# Mutating a minibinder against a YlxR family protein

The target is a YlxR family protein from Micrococcales, or possibly one domain of it. The binder is a 79-residue minibinder.

Target sequence: MRTCVGCRRRDSQSNLLRVVRTSSGRLQADVRHCMPGRGAWLHPDRACLASALRRGGFSRSFRGEADASGLEDQIMFDAPAVSVGNNAREQPESRSDT

Starting binder sequence: SSFEELLMQFLKQQGLEPTYIGPYEQMLLNKNPKELSKSEQRRLARFFREYFEDQPPYFKKFIRFLRENGLPLPEFFNQ

Predicted structure:
């Protein structure tokens, strides 16, 4: 169990993304949990990321400067629910032109 | 060899890239191990435990690595 730095709720580590601070101070997603160092834990959704950024959750967790530039691009957010194929329930536009 | 040199060597041997180390911990890592005070030794031990907290087997391997490379361990690493 770890606490999400965004929403502050506890969850299983399997539901959380581990974030580490690299040697340069830039944050990096550690998807496989293989990097050494202090970890911060985050639900991989945009609301939790935005909350962590707004509230300084990473700087608090790392007890210092934490450069989050580029972090968003490293996160595979839960589903674009849309694969476009899931629009299968959505039909092509009707062509009822006479 | 300093603790910093051995840590970097260990990480390389494990195929791990180093991650952030704060300035105070960096200073302790680079200090002559014989000149560390007891409180500095405790701080450094805490740093190593935290550094490998999410991969506990690496902490045990690192302590073994330090022992094998002849660097005297601070006494509180004997937990």
């Amino acid at each position: 169990m770890r606490t999400c730095v965004g929403c502050r709720r506890r969850d299983s580590q399997s539901n959380l993304l581990r974030v580490v601070r690299t040697s340069s101070g830039r944050l990096q997603a550690d998807v496989r949990h293989c990097m050494p160092g202090r970890g911060a834990w985050l639900h991989p959704d945009r609301a939790c990321l935005a909350s962590a950024l707004r509230r300084g959750g990473f700087s608090r967790s790392f007890r210092g400067e934490a450069d989050a530039s580029g972090l968003e691009d490293q996160i595979m957010f839960d589903a674009p629910a849309v694969s476009v194929g899931n629009n299968a329930r959505e039909q092509p536009e009707s062509r009822s032109d006479t | 060899s300093s603790f910093e040199e051995l840590l970097m060597q260990f990480l390389k041997q494990q195929g791990l890239e180093p991650t952030y180390i704060g300035p105070y911990e960096q200073m302790l890592l680079n200090k002559n191990p014989k000149e560390l005070s007891k409180s500095e030794q405790r701080r450094l031990a805490r740093f190593f435990r935290e550094y490998f907290e999410d991969q506990p087997p690496y902490f045990k391997k690192f302590i073994r690595f330090l022992r094998e490379n002849g660097l005297p361990l601070p006494e509180f690493f004997n937990q």

The site combines a target loop, running through His33, Cys34, Met35, Pro36, Gly37 and Arg38, with strands that carry the positively charged Arg2, Arg18 and Arg21. Every structure and effect described here is computed rather than measured. Each candidate is made from the best design so far and compared with it.

## Leu16 to Met

The Leu16 to Met variant brings no predicted gain or loss. Both side chains rest against the target's Pro36 from a binder loop, suggesting that one medium-sized hydrophobic residue can stand in for another here. The binder's Gln55 loses a hydrogen bond to the backbone of target His33 at no apparent cost. Leucine stays.

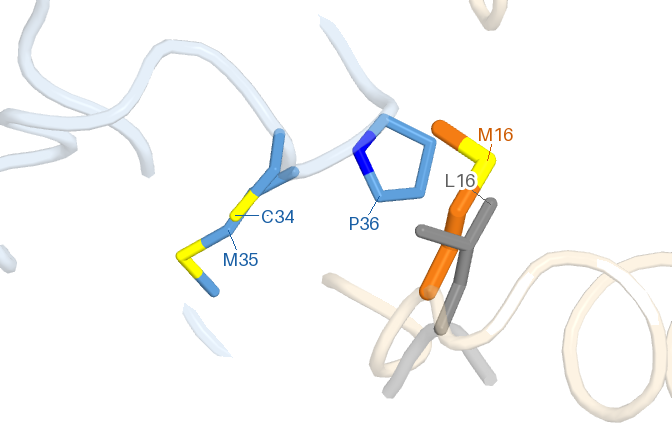
Leu16 to Met beside Cys34, Met35 and Pro36, with the old side chain in gray, the new one in orange and target residues in blue. Only one of the repeated predictions is pictured each time, with dashes for its possible hydrogen bonds; the text counts only contacts that most of the models share.

## Phe3 to Tyr and Lys38 to Glu

Together, Phe3 to Tyr and Lys38 to Glu seem to help predicted binding, and both are carried forward. These binder positions, in helices 1 and 3 respectively, have no lasting contact with the target before or after, so contacts do not explain the gain. A more negative binder may suit this arginine-rich target, but neither mutation is tested alone.

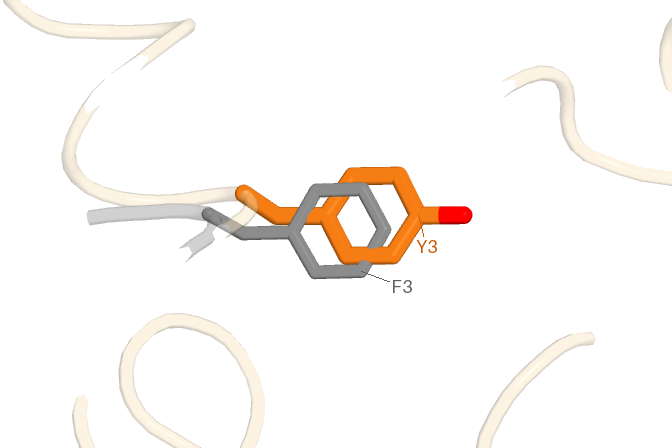
Phe3 to Tyr, with no target residue near enough to draw.

## Tyr20 to Phe

The binder's Tyr20 changes to Phe, and expected binding stays about the same. Either loop residue lies against the target's Arg21 and shares a backbone hydrogen bond with it. The tyrosine hydroxyl therefore looks dispensable, though the design keeps it.

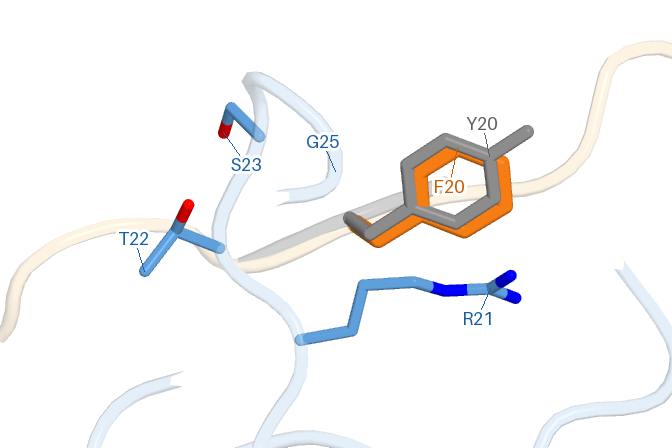
Tyr20 to Phe near the target's Arg21, Thr22 and Ser23.

## Tyr20 to Gln

All told, the Tyr20 to Gln variant is predicted to bind far more weakly. Glutamine preserves the backbone bond and packing with target Arg21, and even adds a hydrogen bond to it. Nearby, binder Thr19 gains contact with target Val20, while binder Pro18 loses its backbone hydrogen bond to target Ser23.

Since phenylalanine is tolerated, the likely loss is the aromatic ring, which offers arginine a broad, flat surface. Tyr20 stays.

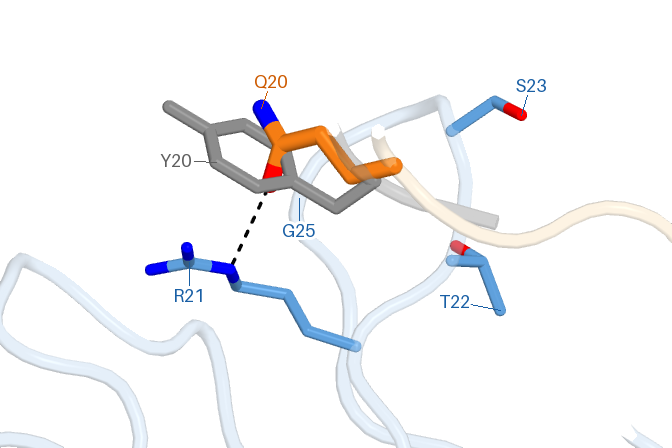
Tyr20 to Gln alongside target residues Arg21, Thr22 and Ser23.

## Pro18 to Ser and Tyr51 to Phe

With Pro18 to Ser and Tyr51 to Phe, modelled affinity falls below that of the best design so far. The contacts offer no explanation: binder loop residue 18 still bonds through its backbone to target Ser23, and residue 51, in helix 3, keeps its packing against target Pro36 and Gly37 and its backbone bond to the latter. Proline's stiffness or tyrosine's hydroxyl could matter. Neither mutation is kept.

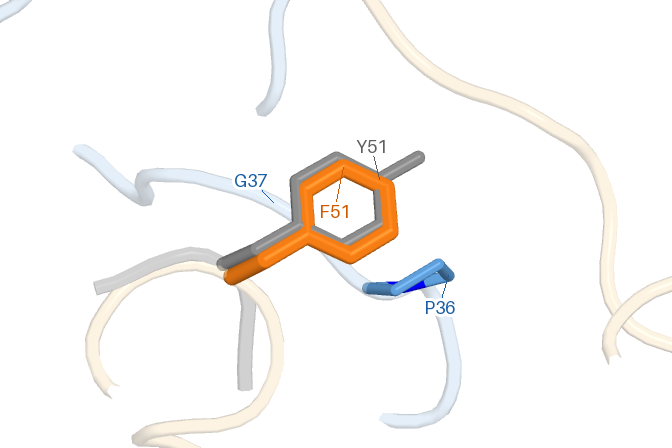
Tyr51 to Phe next to the target's Pro36 and Gly37.

## Glu50 to Gln

The Glu50 to Gln variant is one to drop, with weaker predicted binding. This helix 3 glutamate forms a salt bridge with target Arg38 in the starting design, although in the best design so far it only grazes the target's Gly37, Arg38 and Arg63. Glutamine just brushes Arg38, and binder Pro18 loses its bond to target Ser23. Opposite charges attract without close contact, which may be why neutralizing this position has a cost.

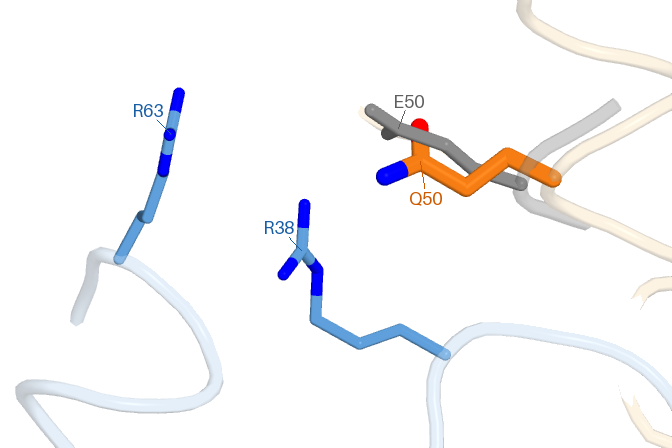
Glu50 to Gln with the target's Arg38 and Arg63.

## Gln55 to Phe

Gln55 to Phe appears to help binding in the prediction, and this candidate becomes the best design so far. Glutamine, in the loop after helix 3, touches target Cys34 and hydrogen bonds to the backbone of Met35. Phenylalanine gives up that bond and spreads across the target's Arg18, His33, Cys34, Met35 and Pro36.

Elsewhere, binder Leu16 gains packing against target Cys34 and Pro36, and binder Glu17 gains a backbone hydrogen bond with Cys34, while the bond from binder Pro18 to target Ser23 disappears. Covering the target loop with nonpolar surface plausibly outweighs the lost bonds.

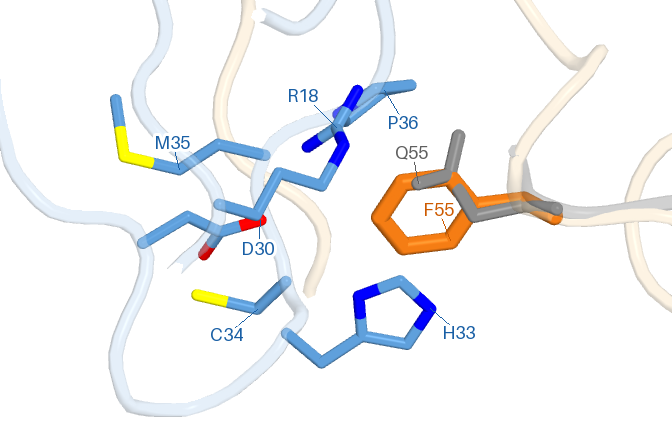
Gln55 to Phe among the target's Arg18, His33, Cys34, Met35 and Pro36.

## Asp54 to Glu

The binder's Asp54 becomes Glu, and the computed outcome is essentially no change. In this loop, aspartate forms salt bridges with target Arg2 and Arg18, leans on Arg18 and bonds through its backbone to His33. The longer glutamate keeps the salt bridges and trades the other contacts for packing against target Trp41. Charge seems to matter more than exact reach. Asp54 remains.

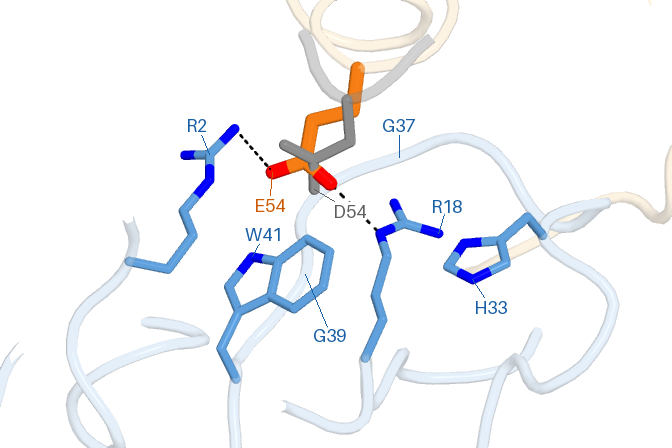
Asp54 to Glu near the target's Arg2, Arg18, His33 and Trp41.

## Gly15 to Leu and Asp54 to Asn

Overall, the candidate with Gly15 to Leu and Asp54 to Asn is expected to bind far more weakly, and it is set aside. It cannot be placed reliably on the target, so its contacts are unknown. Asparagine lacks the charge that pairs with target Arg2 and Arg18. Leucine might also strain the binder loop where the small, flexible glycine skims target Cys34. Either mutation could be responsible.

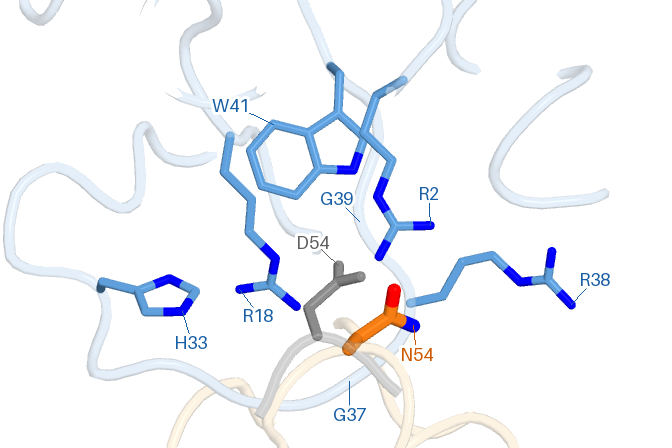
Asp54 to Asn, with the variant laid onto the earlier design's pose, near target Arg2, Arg18 and His33.

## Glu53 to Tyr

After Glu53 to Tyr, predicted affinity holds at about its previous level. The binder's loop glutamate has no consistent partner, whereas tyrosine lies against target Arg2. An added contact evidently need not bring a gain, and Glu53 stays.

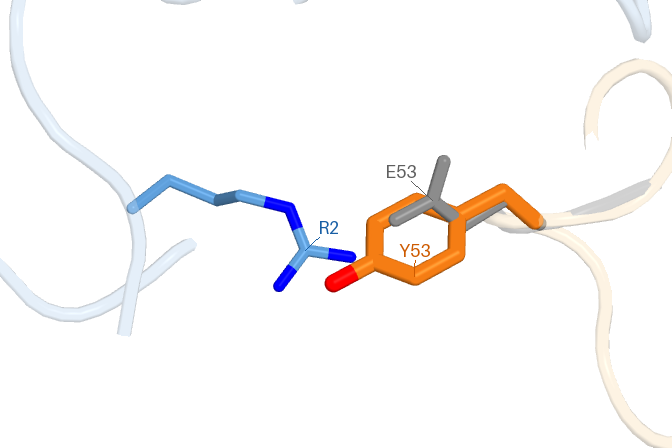
Glu53 to Tyr beside the target's Arg2.

## Glu17 to Ala

The Glu17 to Ala variant shows neither gain nor loss in modelled binding. This loop residue stops touching target Met35 but keeps its backbone hydrogen bond with Cys34, while binder Thr19 picks up contact with target Val20. Position 17 appears to work through its main chain, which alanine supplies equally well. The mutation is not adopted.

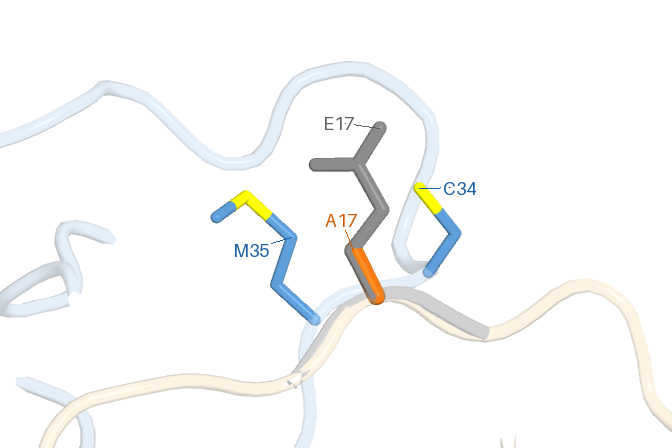
Glu17 to Ala by the target's Cys34 and Met35.

## Glu53 to Asp and Phe55 to Trp

Combining Glu53 to Asp with Phe55 to Trp seems to hurt predicted binding badly, and both are discarded. Binder residue 53 has no stable contact either way. Tryptophan keeps most of phenylalanine's packing and adds a hydrogen bond to target His33, but it loses Cys34, and binder Asp54 loses its backbone bond to His33. The larger ring may fit the target loop less well, though an effect of Asp53 cannot be excluded.

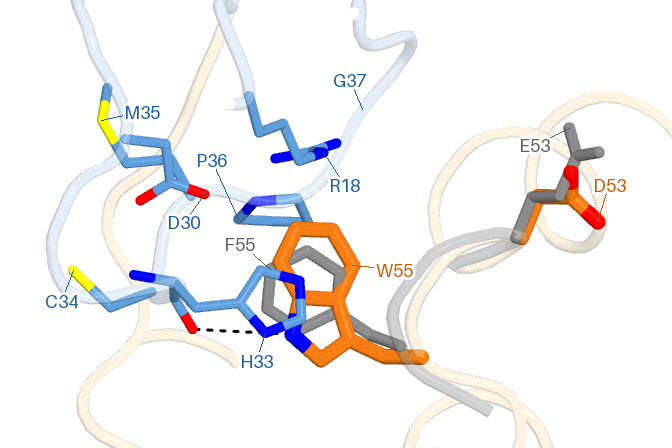
Phe55 to Trp and Glu53 to Asp, with target Arg18 and His33 through Gly37.

## Asp54 to Arg

The binder's Asp54 is changed to Arg, and the outcome is a steep decline in expected binding. No dependable bound arrangement emerges. A positive side chain now replaces the partner of target Arg2 and Arg18, probably turning attraction into repulsion. That reading fits the tolerated glutamate and the poor showing of the asparagine-containing candidate. Aspartate is kept.

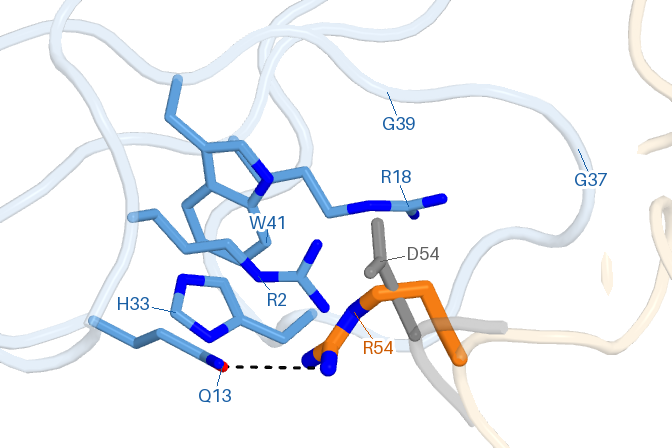
Asp54 to Arg with the target's Arg2, Arg18, His33 and Trp41.

## Glu50 to Ala and Phe52 to Leu

Taken together, Glu50 to Ala and Phe52 to Leu give a variant predicted to bind much more weakly. Both sit in helix 3. Alanine loses glutamate's glancing contact with target Gly37 and Arg38, and leucine hardly reaches target Pro36, where phenylalanine rests. Binder Leu16 also comes off Pro36, although binder Thr19 gains a backbone bond to target Ser23. Lost charge and thinner packing around the proline may both contribute. Neither mutation goes forward.

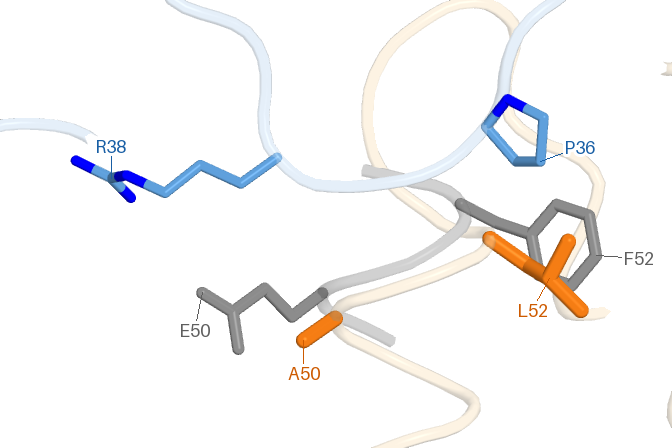
Phe52 to Leu and Glu50 to Ala near the target's Pro36 and Arg38.

## Tyr20 to Arg and Tyr51 to Leu

With Tyr20 to Arg and Tyr51 to Leu, computed affinity is greatly diminished. The binder's new arginine touches target Arg21 and Ser23, but brings a like charge close to Arg21. Leu51 still meets target Pro36 yet no longer packs against Gly37. Both positions keep their backbone bonds, and binder Thr19 gains contact with target Val20. Repulsion or the loss of either ring could explain the drop. Both tyrosines stay.

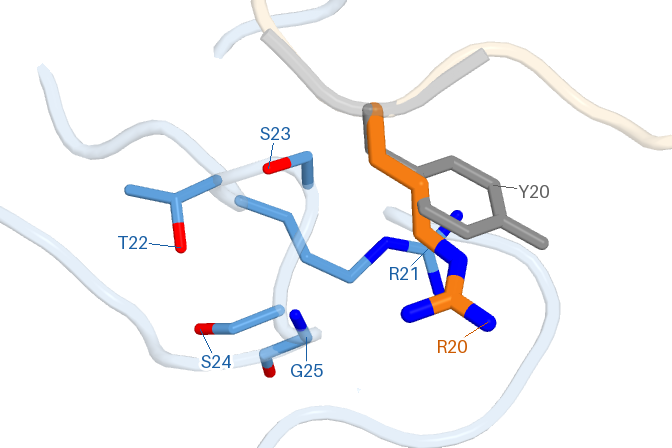
Tyr20 to Arg beside target residues Arg21 through Gly25.

## Leu16 to Ala

The Leu16 to Ala variant is dropped, as it is predicted to bind far worse. Leucine sits against target Cys34 and Pro36, which alanine's methyl group scarcely reaches. Binder Leu11 gains contact with Pro36, apparently without making up the difference. Given that methionine is tolerated in the starting design, this position seems to need hydrophobic bulk.

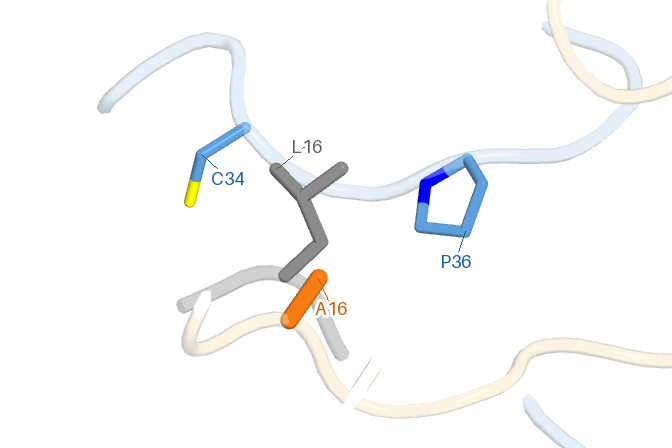
Leu16 to Ala next to the target's Cys34 and Pro36.

## Glu17 to Asp

Glu17 to Asp seems not to matter for predicted binding, so glutamate remains. As with alanine, the backbone bond to target Cys34 survives, packing against Met35 goes, and binder Thr19 meets target Val20. This again suggests that the side chain contributes little.

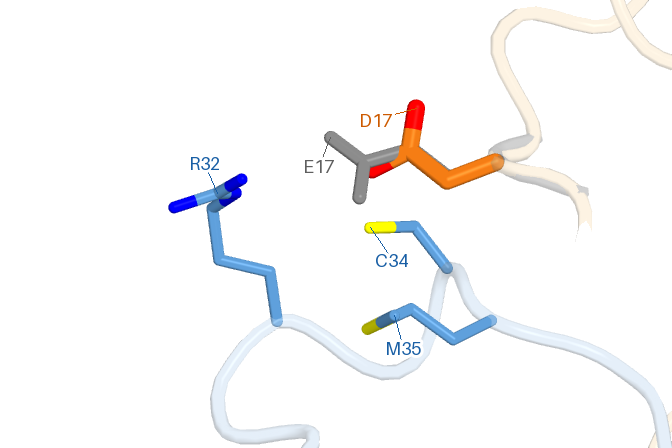
Glu17 to Asp near the target's Arg32, Cys34 and Met35.

## The final design

The best design overall carries Phe3 to Tyr, Lys38 to Glu and Gln55 to Phe. It is predicted to bind far better than the starting design, with a confidently modelled interface.

Final binder sequence: SSYEELLMQFLKQQGLEPTYIGPYEQMLLNKNPKELSESEQRRLARFFREYFEDFPPYFKKFIRFLRENGLPLPEFFNQ

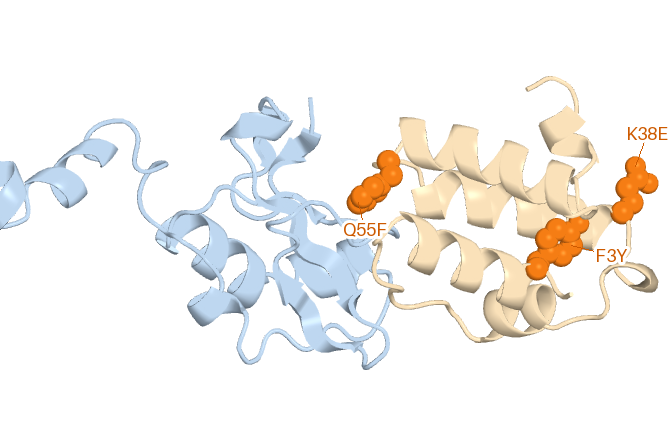
The whole final complex, with the target in pale blue, the binder in pale orange and side chains that differ from the start as orange spheres.

## What this target wants from a binder

The predictions favor nonpolar cover for the target loop around Pro36, supplied by the binder's Leu16, Tyr51, Phe52 and Phe55. Position 16 does well with leucine or methionine, and position 55 with phenylalanine. The case for keeping Tyr51 and Phe52, and for avoiding tryptophan at 55, rests on paired mutations and is less certain.

They also favor suitable partners for the target's arginines: aspartate or glutamate at binder position 54 for Arg2 and Arg18, glutamate at 50 near Arg38, and tyrosine or phenylalanine at 20 against Arg21. Backbone hydrogen bonds from binder positions 17, 20 and 51 run along the site, and positions 17 and 53 tolerate the single mutations tried.

The changes to avoid, by these predictions, are a positive charge facing the target's arginines, removal of the acids at binder positions 50 and 54, a small side chain at 16, and a flexible polar residue in place of the ring at 20, even one that adds a hydrogen bond.